# Editing an antibody against phosphoribosylglycinamide formyltransferase 1

A lone phenylalanine, set in a proline-rich loop, is the landmark of this site on phosphoribosylglycinamide formyltransferase 1, an enzyme of purine biosynthesis. The site also takes in the polar face of a helix, the turn that follows it, and parts of nearby strands and another loop.

Target sequence: MRILSPEFIKKFKNRILNIHPSILPAFPGLDAQRQAIESGASHSGCTVHFVDEGVDTGPILVQETVKIKNDDTEETLSKRILAKEHKAYPEAVRLIAEKKISVVGRKVKILS

The binder is an antibody Fv, with this starting sequence: VH: EVQLVQSGAEVKKPGASVKVSCKASGYTSTSYLLYWVRQAPGQGLEWIGEIYSYNGKTNFNEKFKSRATLTVDTSTSTAYLELSSLRSEDTAVYYCARSGRNDYWGQGTLVTVSS VL: DIQMTQSPSSLSASVGDRVTITCKASQNIFGFLAWFQQKPGKAPKGLIRSADILQSGVPSRFSGSGSGTDFTLTISSLQPEDFATYYCQQSFAPPKTFGQGTKVEIK

A model of the two together, with the target as the first chain:
């Protein structure tokens, strides 16, 4: 469910995670890989963030970068990003489970 | 070779609108990111906004968001910037440019706003 | 907005000199940084994309480096045709802001 009601999001503030296939705030919303390729960027990646009322605007927990190769398509870039998502999402869950995050406003601090 | 050719210079009065065109010629992809930049006399470069040709998605500098419209006509390979409610501080050279692995810029369009 | 600060604002150098221009971002922009050259009366010309990738047709004396917040454009051996103003631009987040420019004068 990519779009949740404002009432639901408010009730579960800082409890719903999403993973987006870019280095946010770069390439937000739909077609992130196409945006990355068409812009001529050398890098993209993935971002694990809390869901808020906006699109891809919630506090960021974890980001992983990938290189964009000159011959990449949306499909090859998506595959490379997916491999990094498999690293990023468990790391975000681990930080939450170990109580190593603090949300201050729209920023996440990683506690030691 | 890809060339971006812009429409000619414009002289406008305060409160009017201007529409600058940017036509691509030569080999081009059907999918690209095009952006607009302006430069007031003797000043630096100011990013106005951008548009993705494949779906018309735009991003704007908030300074221009209420007055600027970006469109693309893919059938003619022409992009447009329309800026409304013109003021004297809008006097500038307006450039279109294309993002990607290759760097392409239009030649610039001087828009002069004077009473 | 992400602020881009260039140093120096201007410089004078001799043909053959090594010239270094820096650009500092007000926050992490990873490698989303481009360098442009502009000569009087002309449109800007892209030199470097993605911090360190040389644009096609740009002489190899130009190079870019850096990531995060600190970036550098280097001209290894300044030529007479390199008289111009140089701008950095971040493309990480809208508005995709430019630095204020660096004017290079050849003496």
């Amino acid at each position: 469910m990519r779009i949740l009601s404002p009432e639901f999001i408010k009730k579960f503030k800082n409890r719903i995670l999403n993973i987006h296939p870019s280095i946010l705030p770069a390439f937000p919303g739909l077609d992130a890989q196409r945006q990355a390729i068409e812009s001529g960027a050398s890098h993209s990646g993935c971002t694990v963030h809390f869901v808020d009322e906006g699109v891809d605007t919630g506090p960021i927990l974890v980001q992983e970068t990938v290189k964009i190769k000159n011959d990449d398509t949306e499909e090859t870039l998506s595959k490379r990003i997916l491999a990094k998502e498999h690293k990023a999402y468990p790391e975000a869950v681990r930080l939450i489970a170990e109580k190593k995050i603090s949300v201050v406003g729209r920023k996440v601090k990683i506690l030691s | 070779e890809v060339q971006l050719v812009q429409s000619g210079a414009e002289v406008k009065k305060p409160g009017a609108s201007v529409k600058v065109s940017c036509k691509a010629s030569g080999y081009t992809s059907t999918s690209y990111l095009l952006y607009w930049v302006r430069q007031a006399p003797g000043q630096g470069l100011e990013w106005i906004g951008e548009i993705y040709s494949y779906n018309g998605k735009t991003n704007f500098n908030e300074k221009f968001k209420s007055r600027a419209t970006l469109t693309v006509d893919t059938s003619t390979s022409t992009a447009y910037l329309e800026l409304s409610s013109l003021r004297s501080e809008d006097t500038a050279v307006y450039y279109c440019a294309r993002s990607g692995r290759n760097d392409y810029w239009g030649q610039g369009t001087l828009v002069t706003v004077s009473s | 907005d992400i602020q881009m600060t260039q140093s120096p604002s201007s410089l004078s150098a001799s043909v053959g000199d090594r010239v270094t221009i820096t650009c500092k971002a007000s926050q992490n922009i990873f490698g989303f940084l481009a360098w442009f050259q502009q000569k009087p009366g002309k449109a800007p010309k892209g030199l470097i994309r993605s911090a360190d990738i040389l644009q096609s047709g740009v002489p190899s004396r130009f190079s870019g480096s850096g990531s995060g917040t600190d970036f550098t454009l280097t001209i290894s051996s300044l030529q007479p045709e390199d008289f111009a103003t140089y701008y950095c631009q971040q493309s990480f987040a809208p508005p995709k802001t430019f630095g204020q420019g660096t004017k290079v004068e050849i003496k």

All structures and effects on binding here come from computational prediction, and none is measured. Binder residues carry H: for the heavy chain or L: for the light chain, and are numbered sequentially along each chain. Residues without a prefix, including L24 and H43, belong to the target.

In the starting model, the heavy chain meets the helix at R34, Q35, E38 and S39 and reaches N70 in a separate loop. The light chain covers the nonpolar stretch from I23 to F27 and the turn from G40 to S42. Each variant is built on the running best and compared with it.

## Variant 1: L:S50->G

L:S50, in CDR-L2, rests against S42 and hydrogen-bonds to its side chain and backbone. The edit removes the serine side chain.

Predicted affinity is higher than for the starting design, and this variant becomes the running best. L:G50 only grazes S42 and H43, so new contacts do not explain the gain. Space may be tight here, and glycine may let the surrounding residues settle more comfortably. A hydrogen bond is not always a net benefit, since both partners must first give up water.

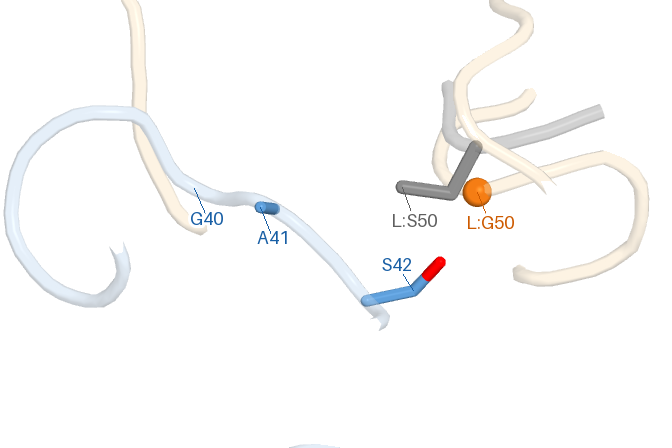
L:S50->G beside G40, A41 and S42, with the old side chain in gray, the new residue in orange and target residues in blue. Each close-up shows one of several predicted models, with close polar atoms joined by dashes; the description keeps to bonds found in a majority of the models.

## Variant 2: H:Y52->G

H:Y52, in CDR-H2, lies against Q35 and E38 on the helix. Glycine takes the place of its aromatic ring.

The variant is a far poorer predicted binder, so tyrosine stays. H:G52 has no lasting contact with the target. H:L33 also leaves S39, and H:K57 and H:S99 lose hydrogen bonds to the backbones of P28 and S39, respectively, although the L:G50 backbone gains one to S42. The ring probably both covers the helix and steadies the heavy chain against it.

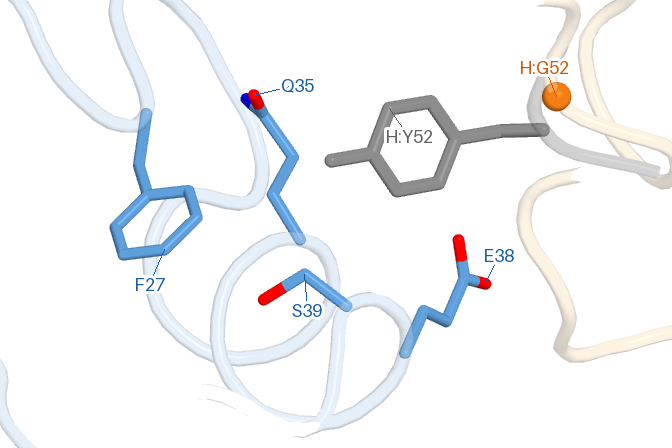
H:Y52->G, shown with target residues F27, Q35, E38 and S39.

## Variant 3: L:F32->V

In the running best, L:F32 of CDR-L1 touches A26, F27 and H43. Valine is also nonpolar, but shorter and branched.

This variant underperforms in silico and is set aside. L:V32 keeps only the contact with H43. The heavy chain loses packing too: H:Y52 with E38, H:Y54 with D31, and H:S99 with S39. Valine seems too short to reach the nonpolar loop, and the whole Fv may sit differently as a result.

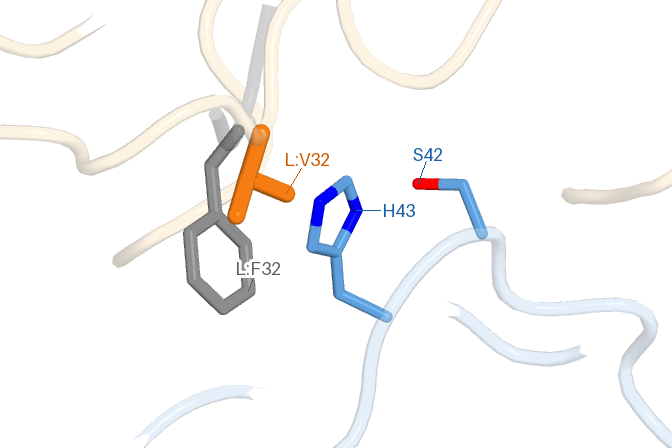
L:F32->V near S42 and H43, with the old binder superimposed on the new pose.

## Variant 4: H:L33->F

H:L33, in CDR-H1, sits against S39 at the end of the helix. Phenylalanine offers a larger, flatter surface.

The result is expected to be a stronger binder, and the edit is carried forward. H:F33 touches Q35 as well as S39, and H:Y52 gains a hydrogen bond to E38. Hydrogen bonds disappear from H:Y54 to D31, from H:K57 to the P28 backbone, and from H:S99 to the S39 backbone. Q35 and S39 lie about one helical turn apart, and a ring spanning both plausibly outweighs those losses.

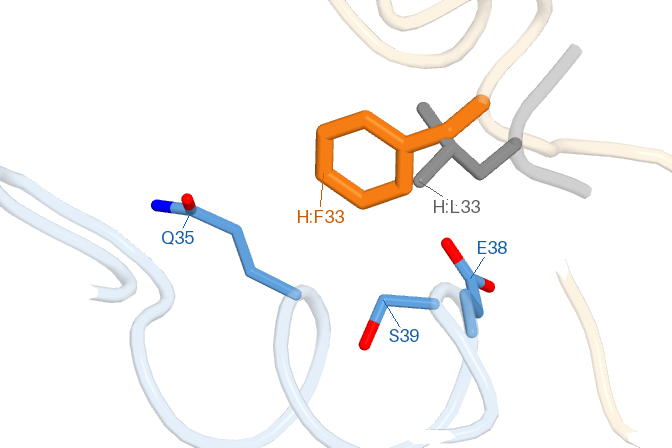
H:L33->F against helix residues Q35, E38 and S39.

## Variant 5: L:G50->K

L:G50 makes only glancing contact with S42. Lysine puts a long, positively charged side chain in its place.

Predicted affinity is much lower, and glycine is retained. L:K50 lies along G40, A41 and S42 and hydrogen-bonds to the A41 backbone. L:F32 picks up A41, and H:K57 regains its bond to P28. However, H:G100, H:R101 and L:R49 lose hydrogen bonds to the backbones of S39, K69 and G40, respectively. Together with the serine result, this suggests a cramped position, where a side chain makes its own contacts at the expense of the surrounding fit.

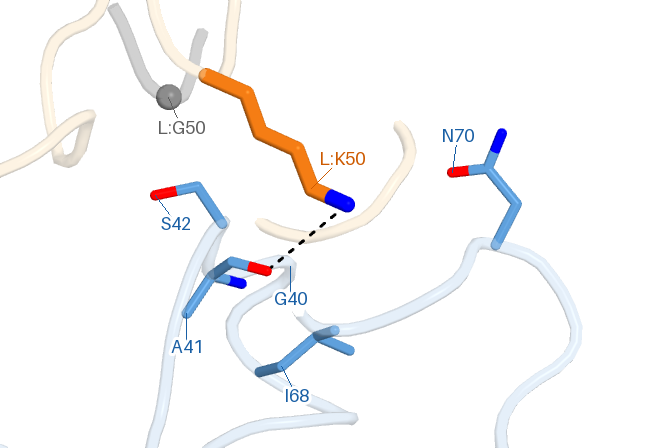
L:G50->K with target residues G40, A41, S42, I68 and N70.

## Variant 6: H:Y32->N

H:Y32, in CDR-H1, just brushes E38. The edit swaps its ring for a small polar amide.

Predicted affinity is essentially unchanged, so the running best stands. H:N32 is equally marginal to E38, which suggests that the ring contributes little to the interface.

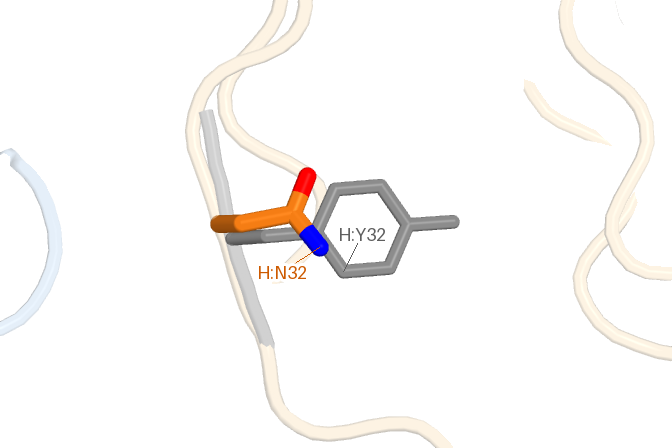
H:Y32->N, with no target residue near enough to be drawn.

## Variant 7: H:Y32->K

The same tyrosine, at the fringe of the acidic E38, now becomes a positively charged lysine.

The variant performs on a par with the running best in silico and is not adopted. H:K32 hardly reaches E38, and H:S31 loses its hydrogen bond to that residue. Placing opposite charges near each other evidently does not ensure a useful salt bridge.

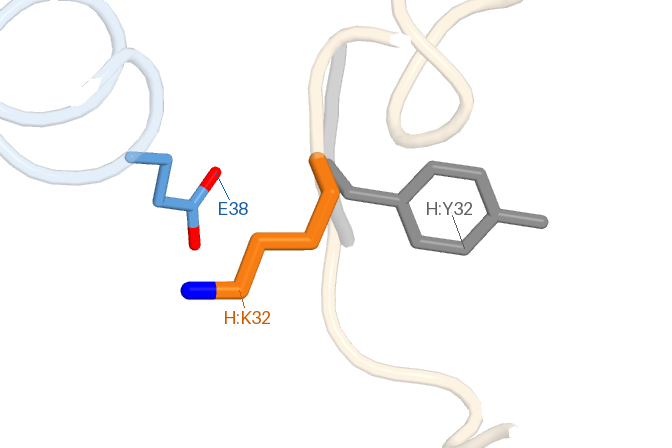
H:Y32->K and the target's E38.

## Variant 8: H:R101->Q

H:R101, in CDR-H3, leans on N70 and hydrogen-bonds to the backbones of K69 and N70. Glutamine is shorter and neutral, but can still donate hydrogen bonds.

This is a comparable predicted binder, and arginine remains. H:Q101 keeps the packing and backbone bond at N70 while giving up K69. Neither the charge nor the bond to K69 appears to matter much.

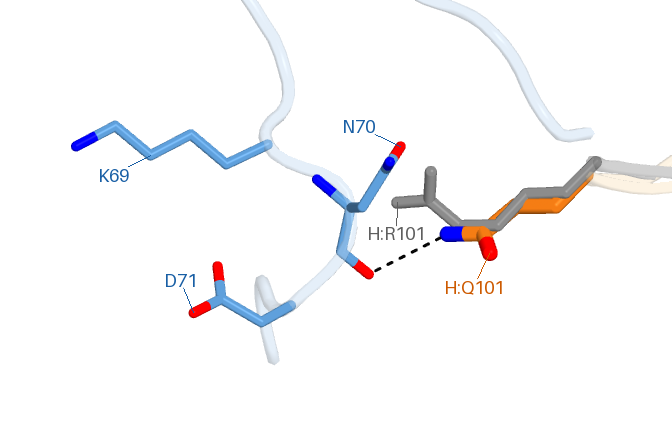
H:R101->Q beside loop residues K69, N70 and D71.

## Variant 9: L:G31->T

L:G31, in CDR-L1, scarcely meets S42. Threonine adds a hydroxyl and a methyl group.

The variant outperforms the running best in silico and replaces it. L:T31 hydrogen-bonds to S42 and H43 and nestles against H43. The likely benefit is that a side chain now engages target surface that glycine leaves uncovered, without costing contacts elsewhere.

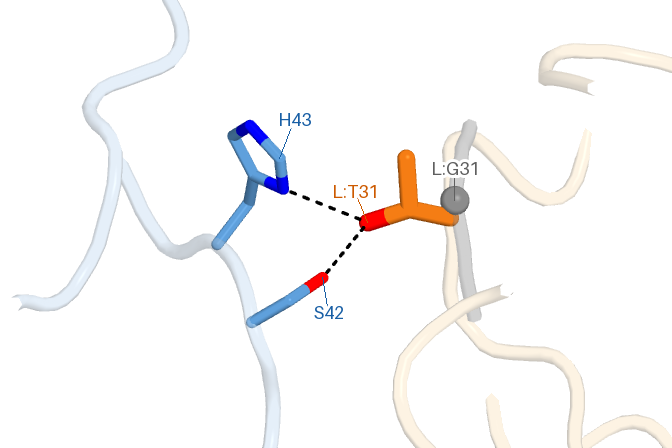
L:G31->T next to S42 and H43.

## Variant 10: H:R101->E

H:R101 still touches N70 and bonds to the K69 and N70 backbones. Glutamate reverses its charge.

Predicted affinity holds about level, and the edit is not kept. H:E101 loses these contacts and merely skims G40. As with glutamine, the arginine's interactions look dispensable, perhaps because water can satisfy that loop about as well.

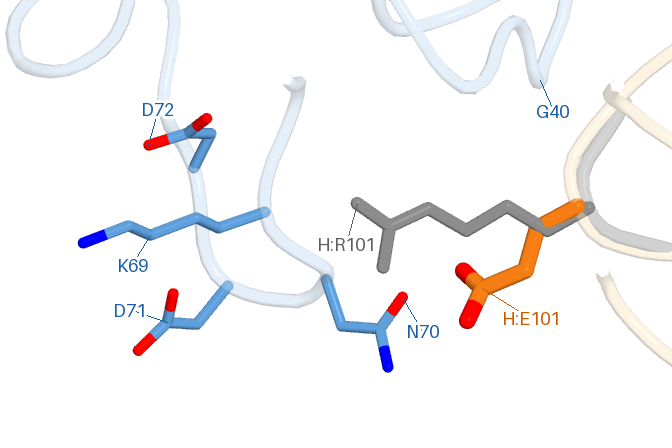
H:R101->E with G40 and the target loop from K69 to D72.

## Variant 11: L:A93->S

L:A93, in CDR-L3, has only faint contact with P25. Serine adds a hydroxyl with little change in size.

The variant is expected to bind about as strongly, so alanine stays. L:S93 is just as peripheral to P25, and its hydroxyl apparently finds no partner on the target.

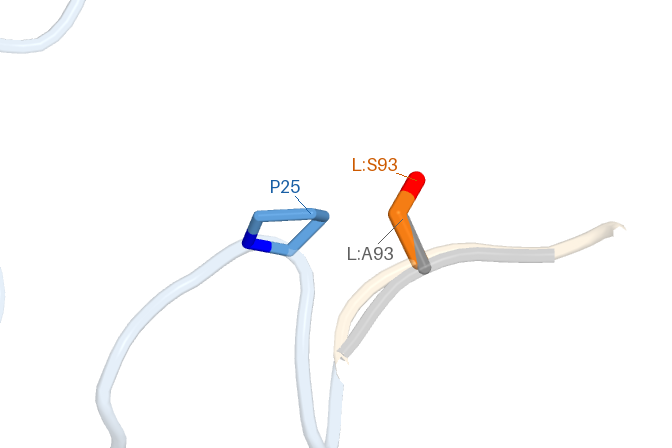
L:A93->S near the target's P25.

## Variant 12: L:T31->R

L:T31 sits against H43 and hydrogen-bonds to it and to S42. Arginine is much longer and carries a charge.

In silico the two designs are about even, and threonine is retained. L:R31 preserves the packing with H43 but not the hydrogen bonds. Covering H43, which threonine and arginine do and glycine does not, may therefore be what counts at this position.

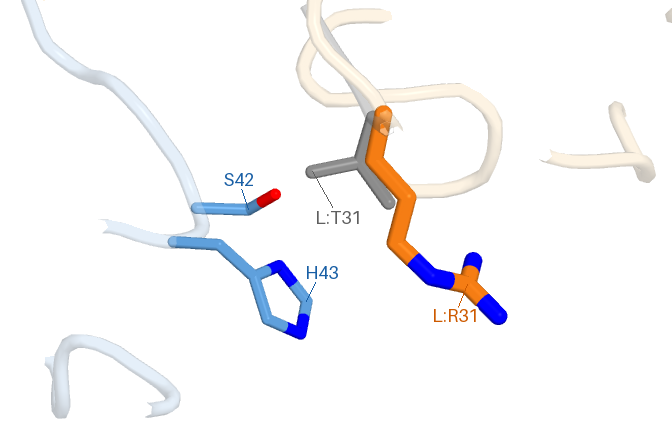
L:T31->R alongside S42 and H43.

## Variant 13: L:F92->L

L:F92, in CDR-L3, spreads across I23, L24, P25 and A26. Leucine is a smaller nonpolar replacement.

Predicted affinity shows no clear shift, leaving the running best in place. L:L92 packs only against P25, but its backbone hydrogen-bonds to that of A26, and L:A93 closes in on P25. These adjustments may offset the lost ring surface.

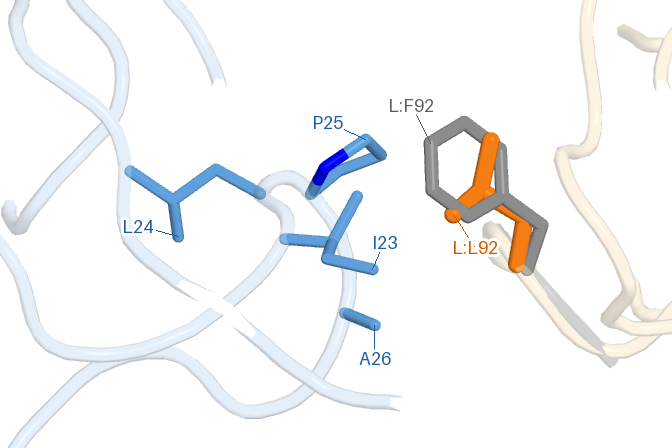
L:F92->L over I23, L24, P25 and A26.

## Variant 14: L:F30->V

L:F30, in CDR-L1, bridges I23 and the strand residue T65. Valine shortens that reach.

The variant is neither a better nor a poorer predicted binder, and phenylalanine stays. L:V30 holds I23 and loses T65. Elsewhere, L:A93 gains packing with P25, and H:R101 loses its bond to the K69 backbone. A modest nonpolar contact with I23 seems sufficient.

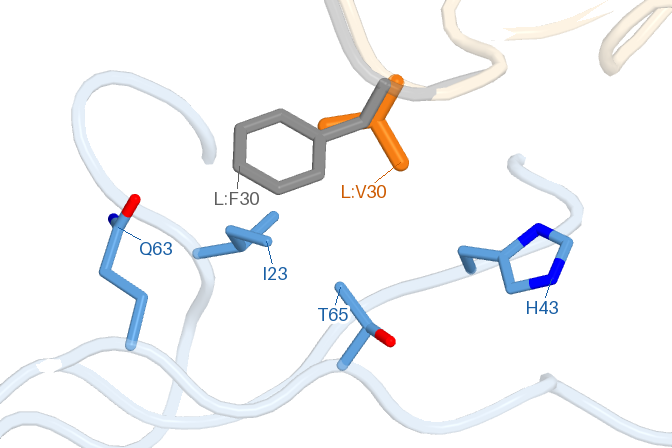
L:F30->V with target residues I23, H43, Q63 and T65.

## Variant 15: L:I53->T

L:I53, in CDR-L2, rests on S42. Threonine is similarly branched, but smaller and more polar.

Expected binding strength is much the same, and the edit is not carried forward. L:T53 makes no persistent target contact, and the bond from H:R101 to K69 again drops out. The isoleucine's contact probably adds little.

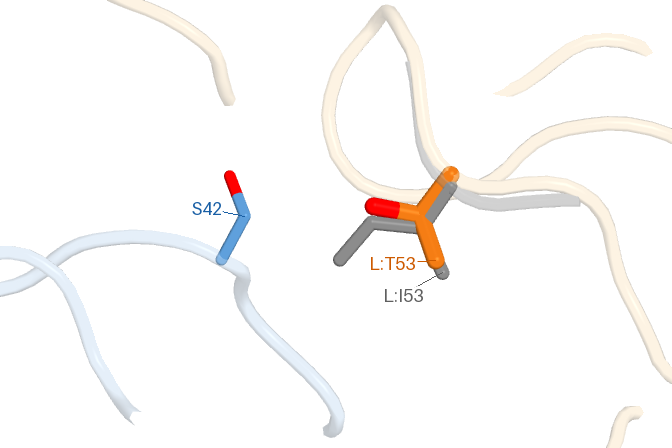
L:I53->T near the target's S42.

## Variant 16: H:Y54->F

H:Y54, in CDR-H2, lies against D31 and R34. The edit removes only its hydroxyl.

The variant roughly matches the running best in silico, so tyrosine remains. H:F54 keeps R34 and loses D31. The hydroxyl appears unnecessary, consistent with its hydrogen bond to D31 already being absent from the running best.

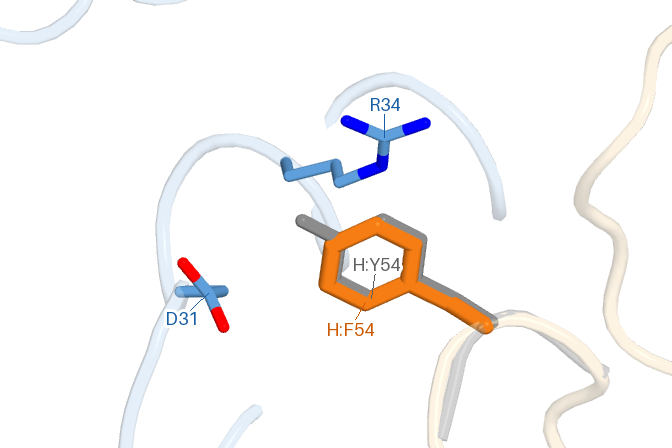
H:Y54->F beside D31 and R34.

## The final design

The best design overall is variant 9, which combines L:S50->G, H:L33->F and L:G31->T. It is a far better predicted binder than the starting Fv, and its interface is modelled with confidence.

Final sequence: VH: EVQLVQSGAEVKKPGASVKVSCKASGYTSTSYFLYWVRQAPGQGLEWIGEIYSYNGKTNFNEKFKSRATLTVDTSTSTAYLELSSLRSEDTAVYYCARSGRNDYWGQGTLVTVSS VL: DIQMTQSPSSLSASVGDRVTITCKASQNIFTFLAWFQQKPGKAPKGLIRGADILQSGVPSRFSGSGSGTDFTLTISSLQPEDFATYYCQQSFAPPKTFGQGTKVEIK

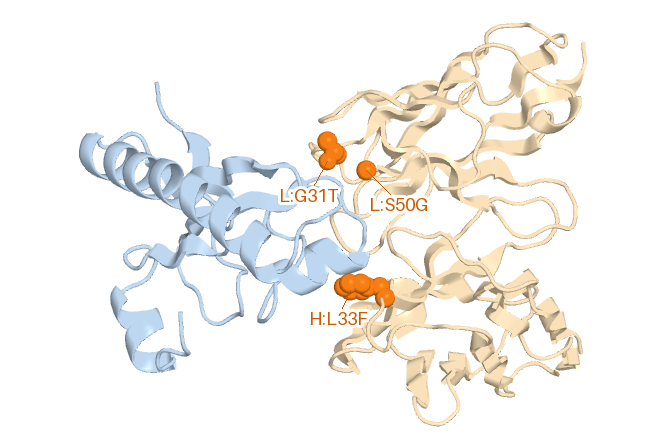
The final complex, with the target in pale blue, the binder in pale orange and the side chains that differ from the start as orange spheres.

## What this target wants from a binder

The predictions favor aromatic side chains on both the helix and the nonpolar loop. H:F33 spans Q35 and S39, H:Y52 covers Q35 and hydrogen-bonds to E38, and L:F32 reaches I23, A26 and F27. Each does better in silico than the smaller residue compared with it.

Around S42 and H43, they favor glycine at L:50 and a side chain at L:31 that can lie against H43, with threonine and arginine serving about equally. This arrangement accommodates hydrogen bonds from H:G100 and L:R49 to the target backbone at S39 and G40.

Positions H:32, H:54, H:101, L:30, L:53, L:92 and L:93 tolerate the individual edits tried, even where contacts vanish, although the replacements at H:54, L:30 and L:92 are all nonpolar. For high predicted affinity, avoid stripping the rings from H:52 or L:32, and avoid a long side chain such as lysine at L:50.